# Designing an antibody Fv against a Kocuria single-stranded DNA-binding protein

The target is single-stranded DNA-binding protein from Kocuria: MHYLGGIVNFTPASFAGFLGSEPTVRHTNSGRTVTRLRVGVTSEYRDSAGEIRQRDTLWITCEAWGDFAERLGELSKGDPFVGIGEWRQSNWEDEQGKERSSRFVYLTGGGLNLAFGRSSAQDNTEADEEETDSPGSSTDDEQENPL

The starting Fv, numbered sequentially along each chain: VH: EVQLQESGPSLVKPSQTLSLTCSVTGDSIALGKFSWIRKFPGNKLEYMGYIAVSGNAYYHPSLKSRISITRDTSKNQYYLQLNSVTTEDTATYYCARDPKGYWGQGTSVTVSS VL: DIVLTQSPATLSVTPGDSVSLSCRASQSIGQQLHWYQQKSHESPRLLIKYATVLASGIPSRFSGSGSGTDFTLSINSVETEDFGMYFCQQSLSRPSTFGGGTKLEIK

In silico complex, binder last:
Amino acid sequence: MHYLGGIVNFTPASFAGFLGSEPTVRHTNSGRTVTRLRVGVTSEYRDSAGEIRQRDTLWITCEAWGDFAERLGELSKGDPFVGIGEWRQSNWEDEQGKERSSRFVYLTGGGLNLAFGRSSAQDNTEADEEETDSPGSSTDDEQENPL
Amino acid sequence: EVQLQESGPSLVKPSQTLSLTCSVTGDSIALGKFSWIRKFPGNKLEYMGYIAVSGNAYYHPSLKSRISITRDTSKNQYYLQLNSVTTEDTATYYCARDPKGYWGQGTSVTVSS
Amino acid sequence: DIVLTQSPATLSVTPGDSVSLSCRASQSIGQQLHWYQQKSHESPRLLIKYATVLASGIPSRFSGSGSGTDFTLSINSVETEDFGMYFCQQSLSRPSTFGGGTKLEIK
């Protein structure tokens, strides 16, 4: 972390959620490890009737590099996760020449959220799989919508 | 270096429970994915399931009703329990460190009356 | 379940030949594919992880390529120690699955 006179803009990120997919690991031409995580953050609120309700899930795409990325590759879909890093944006052109962008968190720290003990998922593995693996769309990619 | 070694019975009667132990040295079972994989006669491999870093276990759907994978981090061991076995469960059983490429030597289990 | 189809089922070659083994996934798995070798009465040995990365201690005559649905394991100048079974495995989606294998045998 560099705070030598040249840092003007900074967008820190910290969050807690659950992995929505298996980590995807790739390696650059230079051999560096890159791990991408997709983390779902679903917050709650109490409505006027006192009932607990859930907000829409905020999906956070995360990337990590190097040895940290290798360690993150050990996580699994459904794991409770806490992450720390910096918001960044990637811009590119697709095959049709259309400009695309996505926001992601460049992770500088994170891991299993120990505030969550073993759950019924420890003894019941179908709870995570039924609603998150729709055909092709929930496990991939940045959509044109940034959020 | 990471080493894994399976132990348990080589012969189990139908309807009984198969119980295997994997002893791990050179790595902590709390820090990685550790799996059970079996090889049937005819060279077909089946990924039975694994225990994750979180301690949650995830199972092949066809085995879900009768399989349990657990661990004891203080002994650095993890376990397979397969209930209600039939002759179709005859296989060589491996424990493995996923996907780092460390496999146990395998233990041959025959289910026969 | 993601089905991995390996071809050919058997490949007969002479030491010194160069060969390619195919693994095709029933849906895109990115690069979440791994290659193993298994000789008779031995445990599987990881050759290639994540489609292209040579595992530690594996000779450079082995290489992997591909992404998405089509993957290739290449062996440049097969040696006598290379004969045996070769399996691919996907790790993108639970349950993880293996291909049916390719037997590499001496001609």

All structures and outcomes here come from computation, not from measurement.

## Design 1: VH S54G

Is the VH S54G variant predicted to bind more strongly than the starting baseline?

Result: No, it is predicted to be weaker. In CDR-H2, VH S54 hydrogen-bonds to target D79 and rests against target L112. The glycine variant has no reliable modelled placement, possibly because it lacks the hydroxyl that suits a carboxylate partner. The baseline stays.

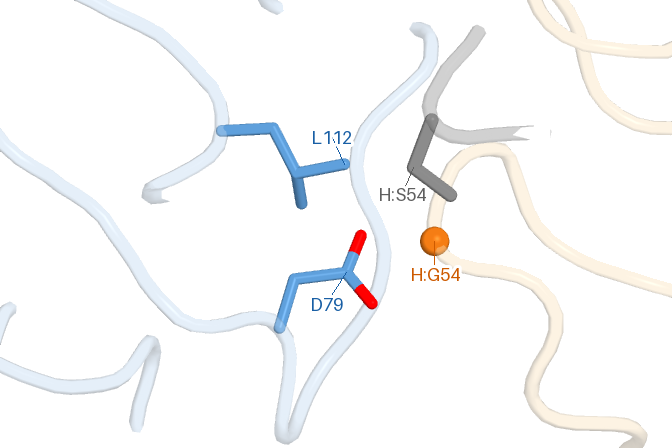
VH S54G near target D79 and L112, with the old side chain gray, the new one orange and target residues blue. Here and below, any dashes link polar atoms that lie close in one sampled model; a bond that most other predictions lack is treated as absent in the text.

## Design 2: VH R97K

Does VH R97K leave the target bound more firmly than the baseline does?

Result: No, far less firmly, by prediction. VH R97 in CDR-H3 forms a salt bridge with target E74, whereas the lysine variant cannot be placed with confidence. Both residues are positive, so arginine's reach or its broad hydrogen-bonding group probably matters. Arginine stays.

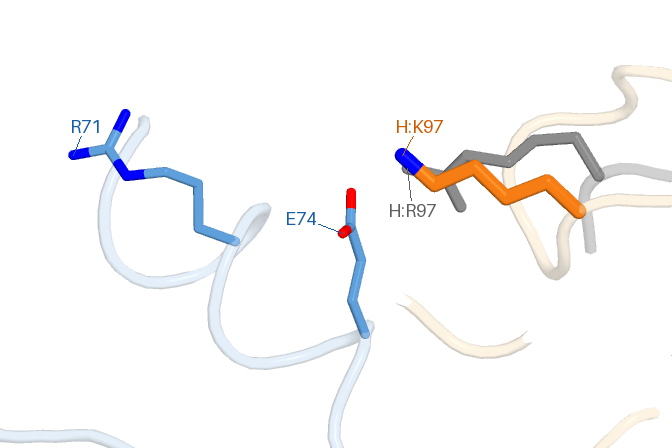
VH R97K with target R71 and E74.

## Design 3: VH A57T

Does VH A57T impair binding to the target?

Result: No, it improves predicted binding and becomes the baseline. This CDR-H2 position lies at the interface's edge: alanine grazes target Q122, and threonine grazes target T125.

As the binder shifts, VH K33 gains a hydrogen bond to target S76, VH Y50 moves its hydrogen bond from target S76 to E22, and VH T70 meets target N124. VH V53 and N56 lose their packing against target L112 and Q122, respectively. The benefit may come from this rearrangement more than from threonine's own contact.

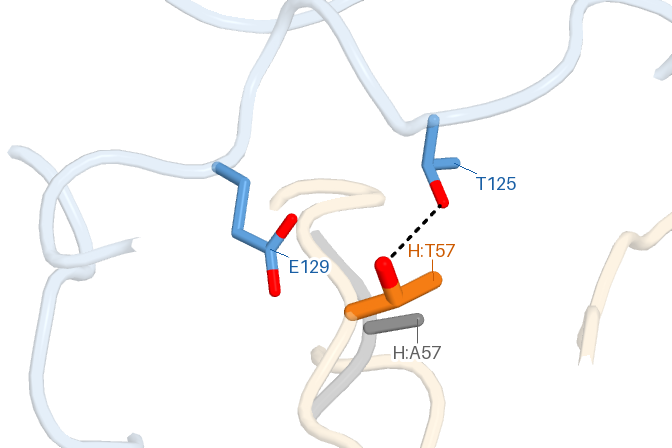
VH A57T near target T125 and E129, with the old binder laid onto the new pose.

## Design 4: VH K100H

Is the VH K100H variant a stronger binder?

Result: No, it is modelled as weaker. VH K100 in CDR-H3 makes a salt bridge with target E74. Histidine still touches and hydrogen-bonds to that glutamate, but it is mostly uncharged at neutral pH, so the lost charge pairing is the likely cost. Lysine stays.

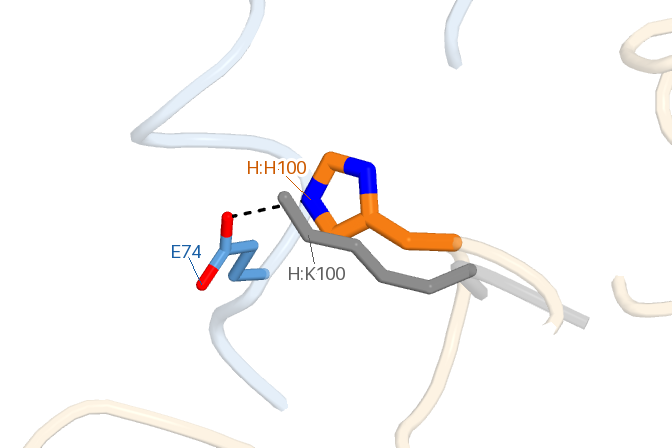
VH K100H beside target E74.

## Design 5: VH Y50K, T57L and P99D with VL Y50G

Do VH Y50K, T57L and P99D, together with VL Y50G, give a firmer hold on the target?

Result: No, the predicted hold is far weaker, and the baseline stays. Beforehand, VH Y50 hydrogen-bonds to target E22 and leans on S76, VH T57 brushes target T125, VH P99 sits against target E74, and VL Y50 covers target V25 and H27.

The variant has no dependable pose. Losing aromatic surfaces and putting an acid near target E74 could both hurt, but no substitution can be singled out.

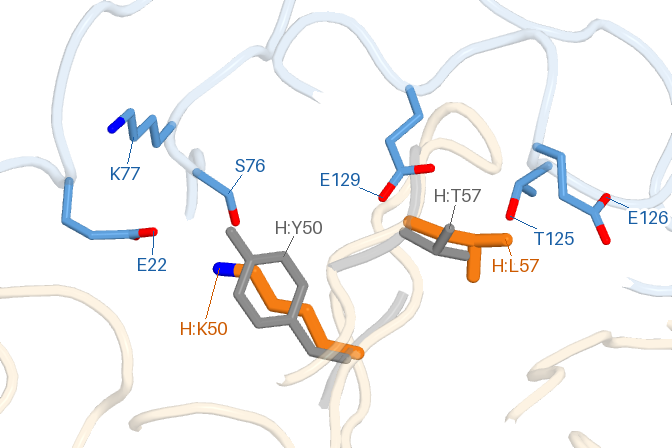
VH T57L and Y50K laid onto the earlier pose, near target E22, S76, K77 and T125.

## Design 6: VL Q31Y

Does VL Q31Y impair binding?

Result: No, predicted binding is left about the same. In CDR-L1, glutamine skims target V25, R26 and H27, while tyrosine lies against R26. The pose shifts and VH T70 loses its contact with target N124, perhaps offsetting the new packing. The baseline is unchanged.

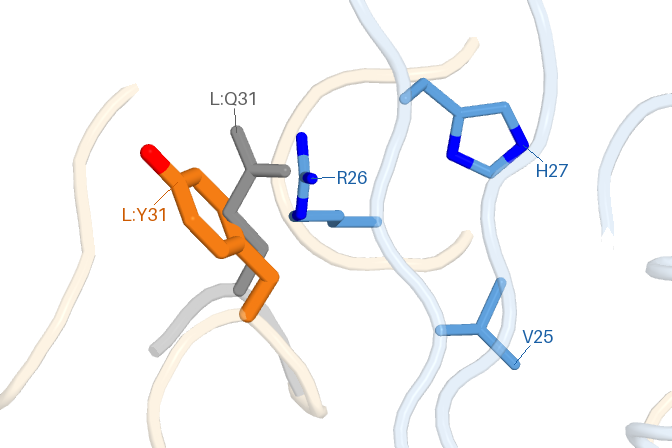
VL Q31Y with target V25, R26 and H27.

## Design 7: VH S54L

Is the VH S54L variant a stronger binder?

Result: No, it is predicted to be far weaker, with no trustworthy pose. Like glycine, leucine cannot supply serine's side-chain hydrogen bond to target D79. Its nonpolar bulk beside that charge may explain the larger loss. Serine stays.

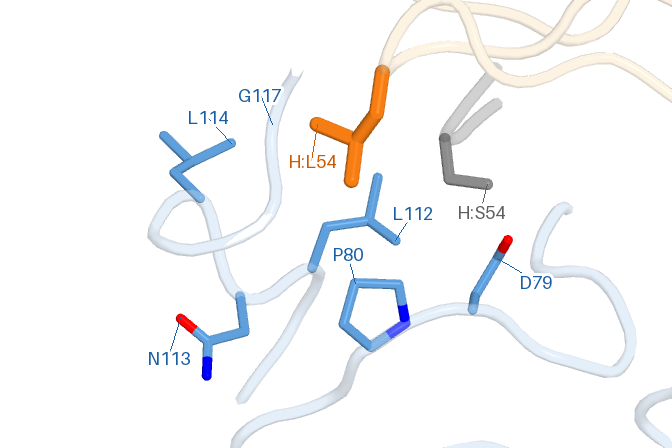
VH S54L among target D79, P80, L112 and L114.

## Design 8: VL Q32W

Does VL Q32W leave the target bound more firmly?

Result: No, far less firmly in the prediction. VL Q32 in CDR-L1 fits against target T24 and V25 and hydrogen-bonds to the V25 backbone. With tryptophan, the binder's placement is uncertain. The large ring probably cannot reproduce the slender amide's fit along this strand, and the baseline keeps glutamine.

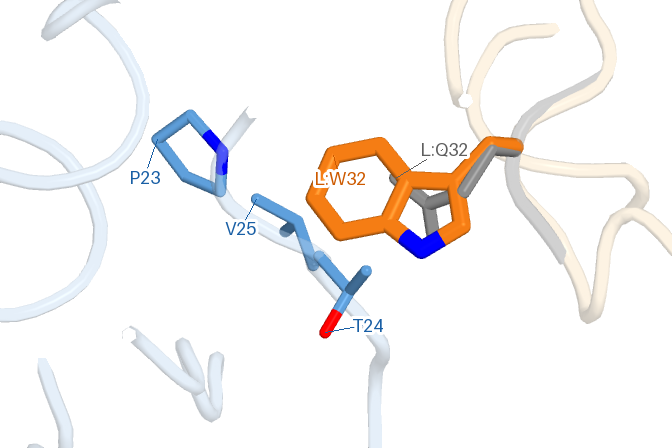
VL Q32W laid onto the earlier pose, beside target P23, T24 and V25.

## Design 9: VH N56Y

Does VH N56Y impair binding?

Result: Yes, predicted binding is greatly impaired. VH N56 in CDR-H2 rests against target D128, and the tyrosine variant yields no convincing arrangement. The ring may be too large beside this acidic stretch, though the contacts do not establish a cause. Asparagine stays.

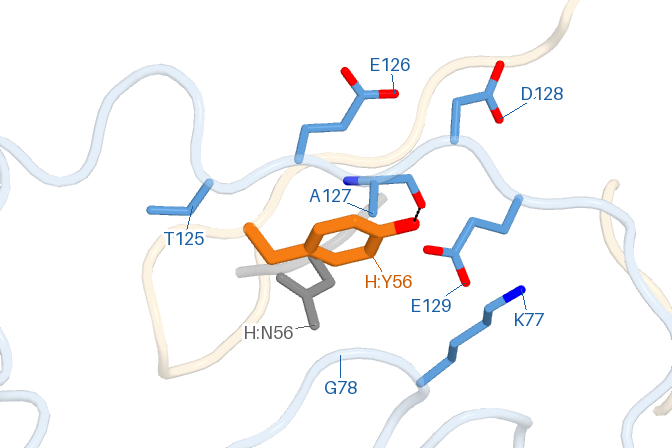
VH N56Y near target K77, T125, D128 and E129.

## Design 10: VL R94W

Is the VL R94W variant a stronger binder?

Result: No, it is expected to be weaker. VL R94 in CDR-L3 forms a salt bridge with target E22 and lies against target K77 despite their like charges. Tryptophan only brushes K77.

In the shifted pose, VH Y50 hydrogen-bonds to the target K77 backbone and VH V53 meets target P80 and L112. However, VH K33 loses its bond to target S76, and VH Y50 loses target E22 and S76. Disrupting this polar network seems to outweigh the gains. Arginine stays.

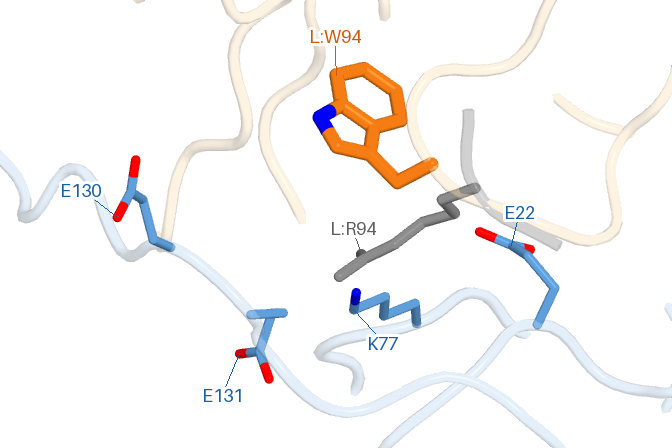
VL R94W with target E22, K77, E130 and E131.

## Design 11: VH K33R, V53M and P99K with VL S91T

Do VH K33R, V53M and P99K, together with VL S91T, leave the target bound more firmly?

Result: Yes, more firmly as modelled, and all four enter the baseline. In CDR-H1, VH R33 preserves lysine's salt bridge to target E22 and hydrogen bond to S76. VH M53 settles against target E74 and L75, where valine makes only glancing contacts. VH K99 replaces proline's packing against target E74 with a salt bridge to E22 and a hydrogen bond to the G73 backbone. VL T91, like serine, scarcely reaches target E22.

Elsewhere, VH K100 adds packing against target E74, while VH Y50 and VL R94 lose their polar bonds to target E22. The longer methionine and added positive charge are plausible contributors, but neither is tested alone.

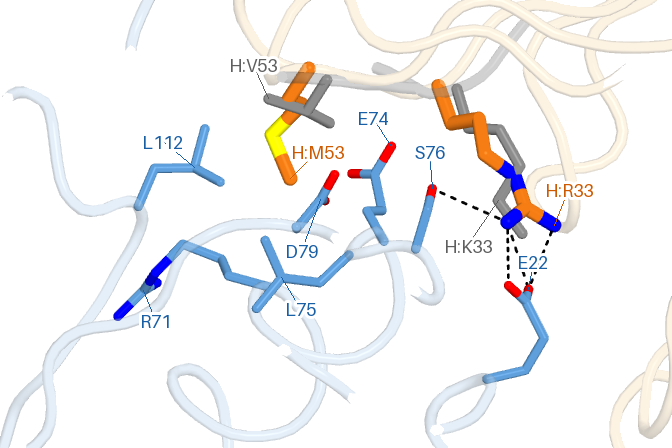
VH K33R and V53M near target E22, E74, L75 and S76.

## Design 12: VH G32Y, Y50N, Y59I and K100R

Do VH G32Y, Y50N, Y59I and K100R together impair binding?

Result: Yes, computed binding is severely impaired, so the baseline stays. VH position 32 only grazes target E74 either way, and VH position 59 has no steady contact before or after. VH N50 loses tyrosine's packing against target S76. VH R100 keeps lysine's interactions with target E74 and adds a hydrogen bond to the E70 backbone.

The binder moves: VH R33 trades target E22 and S76 for D79, and VH M53 leaves target E74. New bonds from VH S54 and K99 to the target backbone apparently do not compensate. The responsible substitution remains unknown.

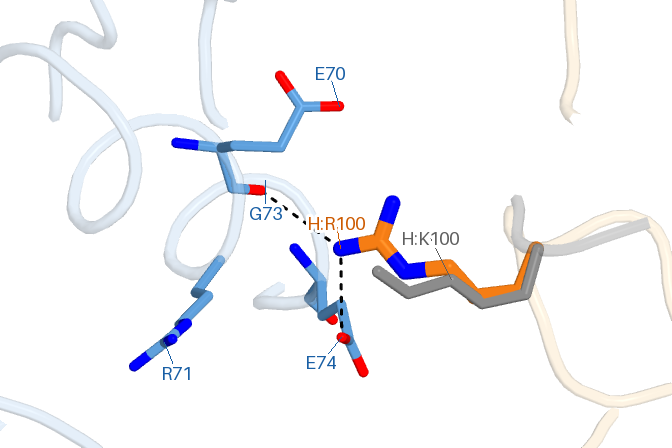
VH K100R near target E70, G73 and E74, with the old binder laid onto the new pose.

## Design 13: VH K99W

Is the VH K99W variant a stronger binder?

Result: No, it is predicted to be far weaker. Tryptophan at this CDR-H3 position makes no lasting contact, giving up lysine's salt bridge to target E22 and hydrogen bond to the G73 backbone. The shifted pose adds hydrogen bonds from VH R33 and Y50, but VH K100 and VL Q32 lose packing against target E74 and T24, respectively. A flexible, positive side chain appears to suit this acidic site better, and lysine stays.

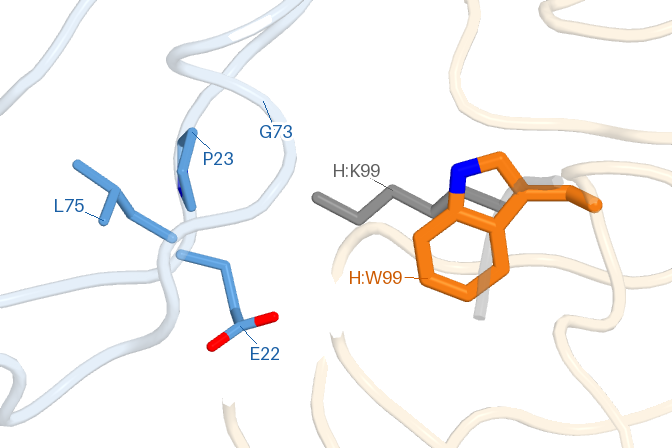
VH K99W with target E22, P23, G73 and L75.

## Design 14: VL Q31Y

On the current baseline, does VL Q31Y leave the target bound more firmly?

Result: Yes, more firmly by prediction, and it is kept. Tyrosine again replaces faint contacts along target V25 to H27 with packing against R26, an arginine whose flat end can suit an aromatic ring. The pose shifts, and framework residue VH R71 loses a salt bridge to target D123. The local contact matches Design 6, so it does not explain the different outcome; the intervening substitutions may matter.

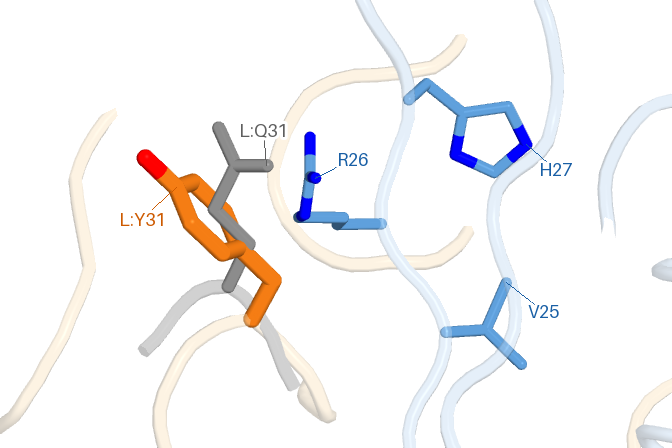
VL Q31Y beside target V25, R26 and H27.

## The final design

The best design overall carries VH K33R, V53M, A57T and P99K with VL Q31Y and S91T. It is predicted to bind far better than the start, with a confidently modelled interface.

Its sequence: VH: EVQLQESGPSLVKPSQTLSLTCSVTGDSIALGRFSWIRKFPGNKLEYMGYIAMSGNTYYHPSLKSRISITRDTSKNQYYLQLNSVTTEDTATYYCARDKKGYWGQGTSVTVSS VL: DIVLTQSPATLSVTPGDSVSLSCRASQSIGYQLHWYQQKSHESPRLLIKYATVLASGIPSRFSGSGSGTDFTLSINSVETEDFGMYFCQQTLSRPSTFGGGTKLEIK

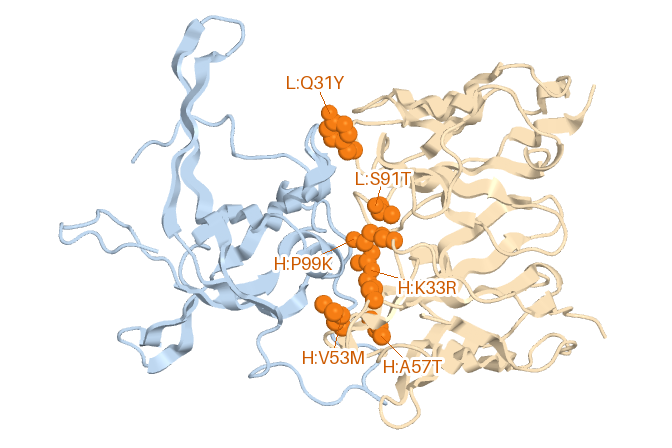
The final complex, with the target pale blue, the binder pale orange and side chains that differ from the start as orange spheres.

## What this target wants from a binder

The predictions favor positive side chains facing the target's glutamates: VH R97 and K100 at target E74, VH R33 at target E22, and VL R94 alongside E22. Nearby VH K99 keeps its bond to the target G73 backbone in the final model. Charge alone seems insufficient, since lysine cannot replace VH R97.

They also favor compact or slender polar residues: VH S54 for target D79, VL Q32 for the target V25 backbone, and asparagine over tyrosine at VH position 56. Packing comes from VH M53 against target E74, L75 and L112, VH Y50 against target S76, and VL Y31, Y50 and V53 along target V25 to H27.

The predictions disfavor removing the positive charges, dropping the VH S54 hydroxyl, or putting bulky side chains at those polar positions. An added aromatic ring helps only at VL position 31, and only on one of the two baselines tried.